# Tuning a minibinder against a carrier domain

The target is a carrier domain-containing protein from Actinomycetes.

Target sequence: MHTWDQRFESLLRAVLHDLPDDQQLTADLDTRAAGLTSLAAVDLLLNIEAAYGISIPEDLLKFESFRTPGALWSLVSLVVDRAADTDIANR

Starting binder: SEEEEAIRRARSLLPLLFLALMEAKYLGIYDEYAKKVEKQFGIKVRESGDENKLIVEFPDGTIVELDLETVLEKMGMSIEEFDELLERAEKQLQ

Computed backbone of the complex, before any changes:
């Protein structure tokens, strides 16, 4: 299991309006209960892509990936790792 | 080019953008949000006379019709889950 960095934490907290400031952002947190909307999810995804220099393919973009911080971080990490592995594989 | 990048981004996000546009309709802010989306992604968005459908035109002339049931299935979300998201979004708007 990977622990996300502060940048991911800040981006995700910015769209979880019902999450109290003093409550921990856990990997199993229900993001819908914490206030994530479809409007905010668009902005979140764009900000993540910019922050990590990635482009998430449509076929990997499922609602389940947004349900919890852990699922979203797993998707982000997967795409980041694929970009690095592509450089190695193409040598 | 910037146009090619905008088209790729809009295509990858299209199911999520559709849900956001439907949410904007529920919240009574569709016109404002649709203009933002059209400007940001270089697309045109039209209603089709069916409240659950939208027509999207890309800069290259491609036209895609989207409907709520198909998008929800593609995203792996039930209609009940989407209704809950709409209700939560309404609370935040007040």
């Amino acid at each position: 299991m990977h622990t996300w960095d502060q940048r991911f934490e800040s981006l995700l907290r910015a769209v979880l309006h019902d999450l109290p400031d003093d409550q921990q952002l856990t990997a199993d947190l229900d993001t819908r209960a914490a206030g994530l909307t479809s409007l905010a999810a668009v902005d979140l995804l764009l900000n993540i892509e910019a922050a990590y220099g990635i482009s998430i393919p449509e076929d990997l973009l499922k609602f389940e990936s947004f349900r919890t911080p852990g699922a979203l971080w797993s998707l982000v990490s997967l795409v980041v790792d694929r970009a690095a592995d592509t450089d190695i594989a193409n040598r | 080019s910037e146009e090619e990048e905008a088209i790729r981004r809009a295509r990858s996000l299209l199911p999520l953008l559709f849900l956001a546009l439907m949410e904007a309709k529920y919240l009574g802010i569709y016109d404002e949000y649709a203009k933002k989306v059209e400007k940001q992604f270089g697309i045109k968005v039209r209603e089709s006379g069916d409240e659950n459908k939208l027509i999207v035109e890309f800069p290259d002339g491609t036209i895609v019709e989207l409907d709520l049931e198909t998008v929800l299935e593609k995203m792996g979300m039930s209609i009940e889950e989407f209704d809950e998201l709409l209700e939560r979004a309404e609370k935040q708007l007040q």

Every structure and every effect on binding described here is a computer prediction, not a measurement.

Mutant 1 makes the changes L13->A, K36->F and M75->F in the starting binder, where L13 rests on target L45 and L46, K36 grazes target D43, and M75 lies against target F63, backbone hydrogen-bonded to backbone. As a result, predicted affinity is gained, and this becomes the working design. F75 keeps the backbone bond and spreads over target L61, K62, F63 and F66, while F36 covers target L46 as A13 withdraws. Aromatic rings probably suit these hydrophobic patches, though no single change can claim the gain.

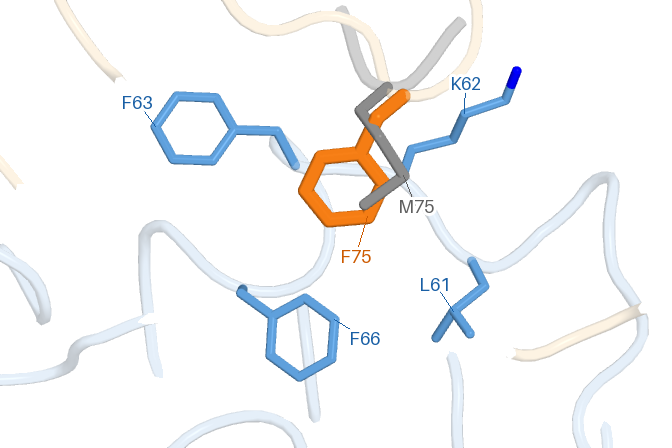
M75->F beside target L61, K62, F63 and F66, with the old side chain in gray, the new one in orange and target residues in blue. These views use one predicted model apiece and draw its polar contacts as dashes; some don't hold up in repeat predictions, and the text doesn't count them.

Mutant 2 combines A13->M, L19->I and M77->V. Binder A13 skims target L45 and L61, L19 skims target S38, and M77 leans on target F63. In the model, the combination appears to compromise binding. M13 reaches target V42, L45 and L46, and the other two keep their partners, but binder S12 loses its hydrogen bond to the backbone of target E58. The longer side chain at 13 may nudge the first helix out of place.

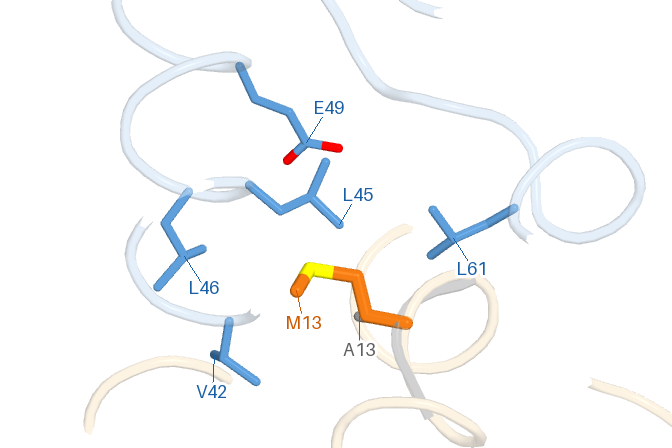
A13->M with target V42, L45, L46, E49 and L61.

Mutant 3 brings Q40->F, K74->M and E81->Q. Binder Q40 touches target L46, K74 forms a salt bridge with target E58, and E81 forms one with target R67. Carrying these changes, the binder is predicted to bind far worse than the working design. Both salt bridges vanish and F40 finds no lasting partner, so lost charge pairing is a likely cause.

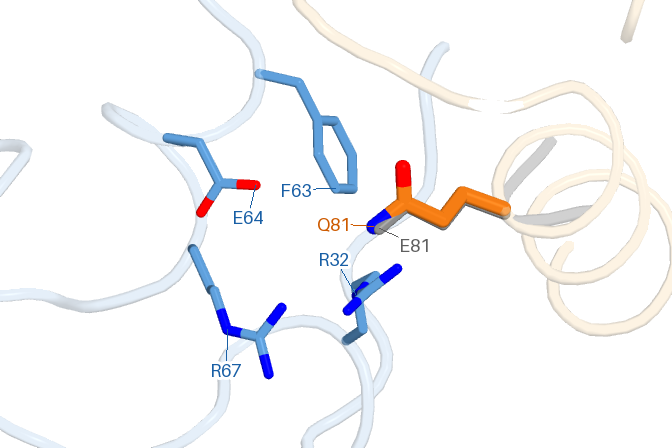
E81->Q near target R32, F63, E64 and R67.

Mutant 4 pairs A20->V with Q40->R. Binder A20, on the first helix, sits against target S38 and L39, while Q40, on the second, meets target L46. Computed affinity is sharply decreased relative to the working design. V20 keeps the same neighbors and R40 pairs with target D43, but binder S12 comes away from target P57 and E58. A branched side chain may be too bulky at 20, although the arginine could share the blame.

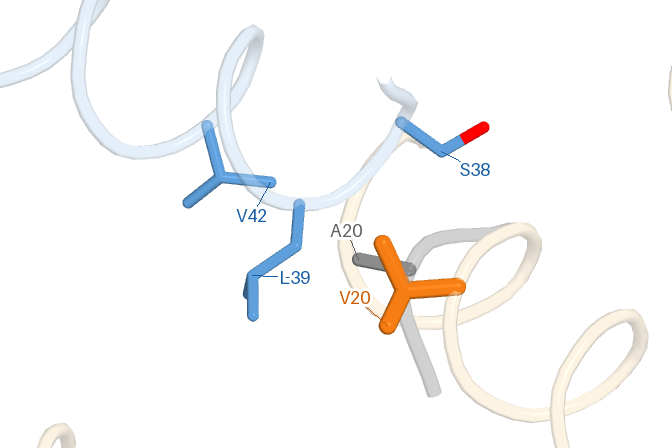
A20->V beside target S38, L39 and V42.

Mutant 5 tries R11->K, L16->Y and G76->W. Binder L16 nestles among target A41, V42 and F66, whereas R11 and G76 only brush target E58 and F63, respectively. The variant is expected to engage the target much less strongly than the working design does. Y16 leaves target A41 and V42 to hydrogen-bond with the backbone of target K62 and F63, while K11 and W76 make only glancing contact. Leucine's hydrophobic niche may not accommodate a larger ring with a polar tip.

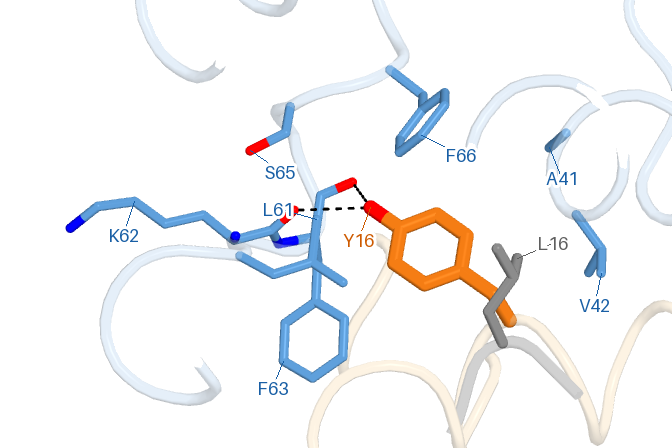
L16->Y among target A41, V42, L61, K62, F63 and F66.

Mutant 6 has S12->V, E23->T and R88->V. Binder S12 and R88 hydrogen-bond to the backbone of target E58 and R32, respectively, and E23 bonds to target T37, S38 and L39. Introduced together, these changes give a modelled affinity that is compromised. V12 and V88 offer only packing, and T23 bonds to target S38 but no longer holds the backbone there. Losing polar links at several sites plausibly adds up.

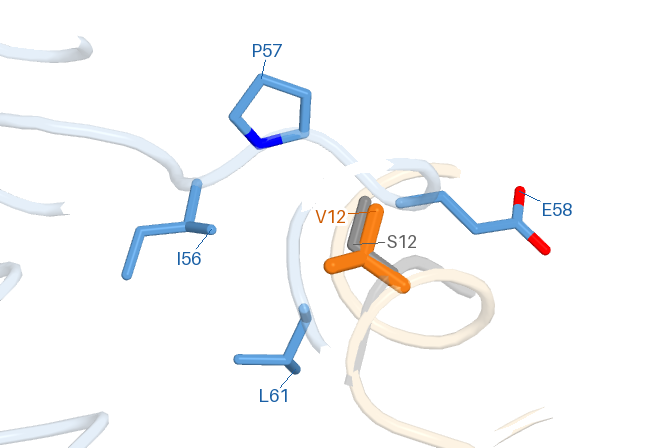
S12->V next to target I56, P57, E58 and L61.

Mutant 7 contains A20->H, E23->L and Q92->L. Binder A20 and E23 both meet target S38 and L39, while Q92 touches target H17 and bonds to the backbone of target G35. As a result of these changes, much of the predicted affinity is lost. The complex cannot be modelled reliably, so there are no new contacts to explain it. Crowding at 20 would be consistent with mutant 4.

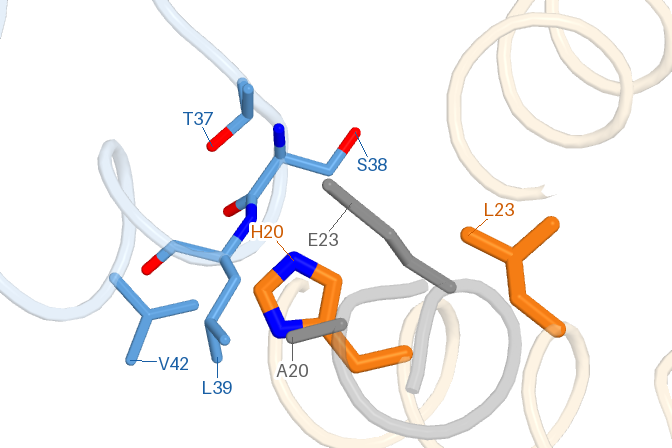
A20->H and E23->L with target T37, S38, L39 and V42.

Mutant 8 makes K74->L, M77->A and E84->K. Binder K74 pairs with target E58, M77 rests on target F63, and E84 pairs with target R32. In the prediction, this set appears to compromise binding severely. A77 still reaches target F63, but L74 and K84 lose hold of the target, and binder F75 slips off target L61 and F66. The broken salt bridges are the likely cost, with lysine at 84 also bringing a positive charge toward an arginine.

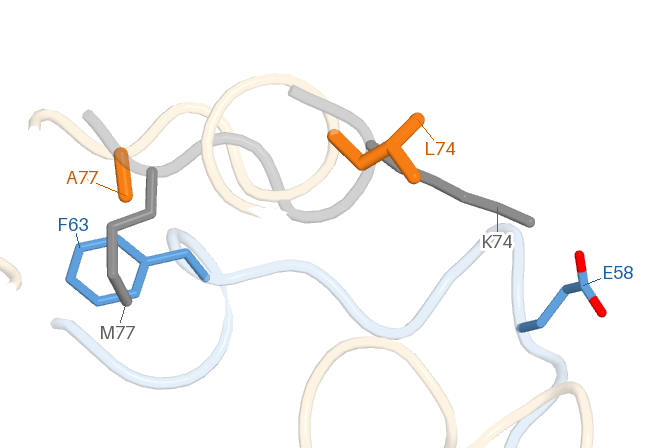
K74->L and M77->A beside target E58 and F63.

Mutant 9 couples Y33->R with E84->K. Binder Y33, on the second helix, lies on target L39, and E84, on the fourth, bridges to target R32. Carrying both, the binder is expected to bind far worse than the working design. R33 still lies on target L39, whereas K84 again has no stable partner. The charge reversal shared with mutant 8 is the leading suspect.

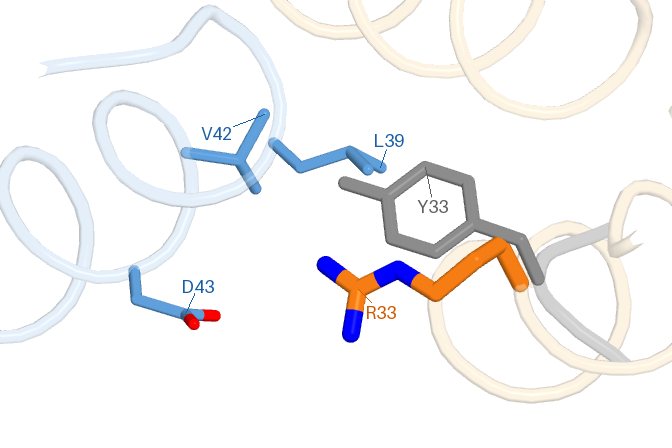
Y33->R near target L39, V42 and D43.

Mutant 10 introduces R9->I, E23->F and F75->Y. Binder R9 forms a salt bridge with target E49, E23 bonds to target T37 through L39, and F75 covers the patch around target F63. Predicted affinity is greatly decreased relative to the working design. No trustworthy arrangement of the two proteins emerges, so contacts cannot tell us whether the lost charges or the added bulk are responsible.

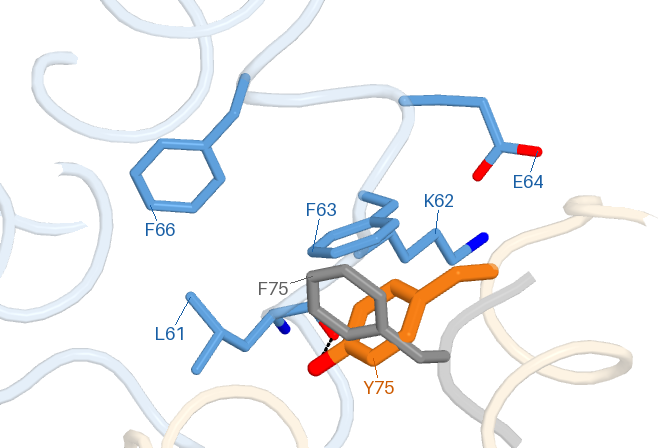
F75->Y with target L61, K62, F63, E64 and F66.

Mutant 11 joins S12->A and L85->D. Binder S12 sits on target P57 and E58, bonding to the latter's backbone, and L85 only grazes target R32 and L36 through S38. This variant is predicted to engage the target more strongly than the working design does, and takes its place. A12 keeps the packing without the hydrogen bond, D85 adds a salt bridge to target R32, and binder E81 and R88 gain hydrogen bonds to target R32 and L36, respectively. Trading an underused leucine for an acid beside the arginine probably helps, though neither change is tested alone.

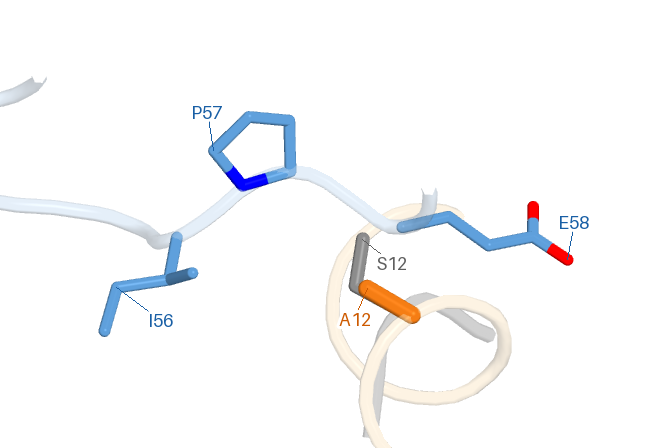
S12->A beside target I56, P57 and E58.

Mutant 12 applies R11->M, Y33->R and F75->Y to the new working design. Binder R11 brushes target E58, Y33 touches target L39, and F75 spans target L61, K62, F63 and F66. These changes give a computed affinity that is roughly conserved, and they are not kept. M11 makes no lasting contact, R33 adds a salt bridge to target D43, and Y75 holds its patch apart from target F66. This suggests that the other changes drove the losses in mutants 9 and 10, although the background now differs.

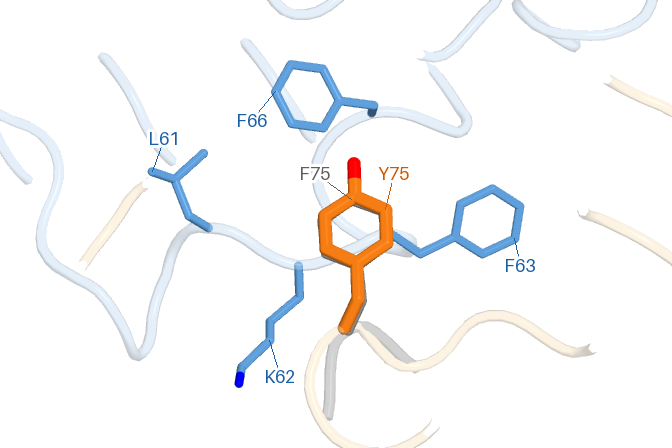
F75->Y against target L61, K62, F63 and F66.

Mutant 13 carries E23->G and F36->Y. Binder E23 hydrogen-bonds to the backbone of target S38 and L39, and F36 rests on target L46. As a result, predicted affinity is neither clearly gained nor lost, and the working design stands. G23 lets go of the target, Y36 bonds to target D43, and binder D85 picks up a bond to target S38. Either the glutamate matters less than its contacts suggest, or the new bonds make up for it.

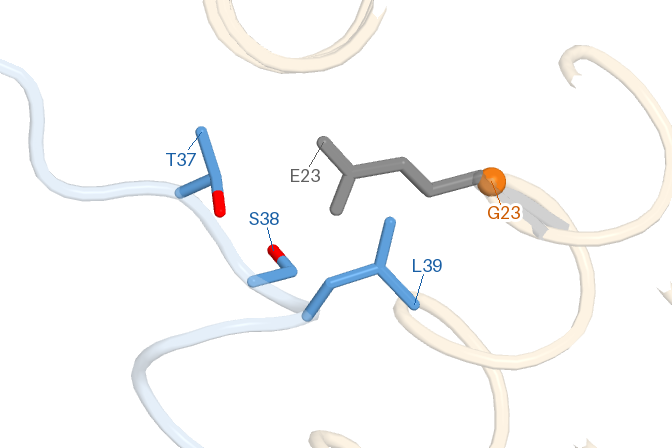
E23->G near target T37, S38 and L39.

Mutant 14 tests Q40->N, K74->R and K91->R. Binder Q40 meets target L46, K74 pairs with target E58 and bonds through its backbone to target K62, and K91 has no regular partner. In the model, the set appears to be about neutral, and it is not adopted. N40 still meets target L46, R91 stays free, and R74 keeps the backbone bond without the salt bridge. That bridge may therefore be dispensable when the positive charge remains.

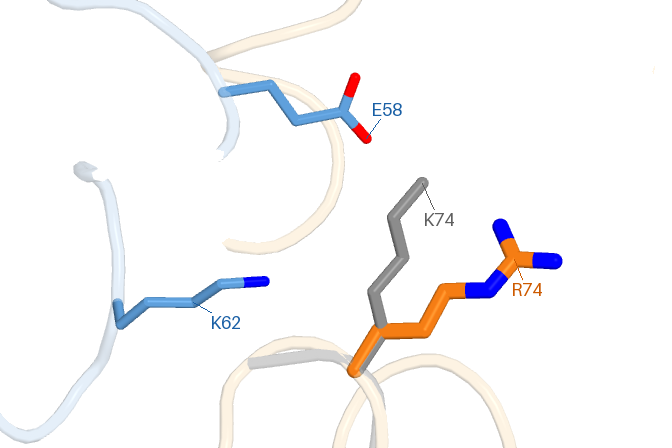
K74->R with target E58 and K62.

Mutant 15 combines L68->K, K74->R and E90->L. Of the old binder residues, only K74 consistently touches the target, at E58 and K62. Carrying these changes, the binder is predicted to bind much like the working design, which stays in place. Here R74 keeps both the salt bridge and the backbone bond, while K68 and L90 remain off the interface. Arginine seems a fair substitute for lysine.

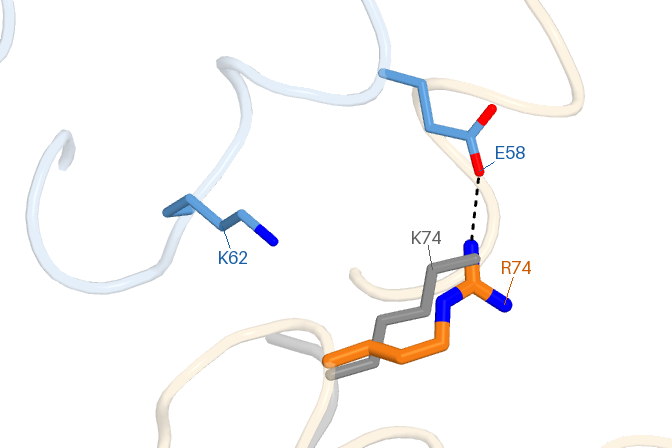
K74->R alongside target E58 and K62.

Mutant 16 makes A20->N, F41->L and K74->M. Binder A20 sits against target S38 and L39, F41 lies on target L46, and K74 pairs with target E58. Modelled affinity is steeply decreased relative to the working design. N20 takes over the backbone bonds that binder E23 made to target S38 and L39, L41 stays on target L46, and M74 loses the salt bridge. Every mutant that enlarges position 20 or neutralizes position 74 fares badly, so either could be responsible.

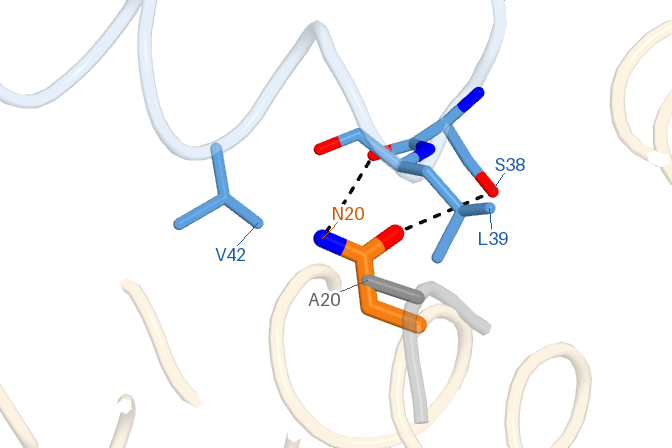
A20->N beside target S38, L39 and V42.

The best design overall is mutant 11, which carries S12->A, L13->A, K36->F, M75->F and L85->D and is predicted to bind better than the start, with a confidently modelled interface.

Final binder: SEEEEAIRRARAALPLLFLALMEAKYLGIYDEYAKFVEKQFGIKVRESGDENKLIVEFPDGTIVELDLETVLEKFGMSIEEFDEDLERAEKQLQ

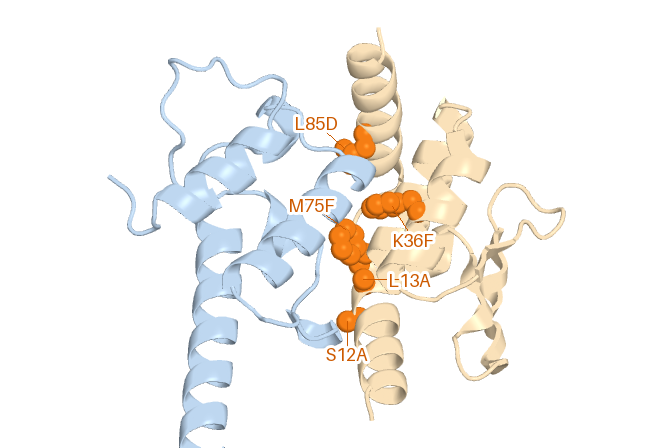
The whole final complex, with the target in pale blue, the binder in pale orange and side chains that differ from the start as orange spheres.

So what does this target want? Since changes always come in groups, the lessons for single positions are inferences. The predictions favor a hydrophobic center: binder L16 and L17 on target V42, F36 and F41 on target L46, and an aromatic ring at 75, phenylalanine or tyrosine, over target L61 through F63. Along the binder's first helix, they favor small side chains at 12, 13 and especially 20.

Around that center, the predictions favor complementary charge, with binder acids at 84 and 85 facing target R32, and lysine or arginine at 74 near target E58. The best design also keeps binder R9 paired with target E49, and E81 and R88 against target R32. Binder position 23 can shrink to glycine, at least alongside Y36, but mutants with threonine, leucine or phenylalanine there all fall behind. The changes to avoid, as far as predicted binding goes, are added bulk at 20, tyrosine at 16, a neutral side chain at 74 and a positive charge at 84.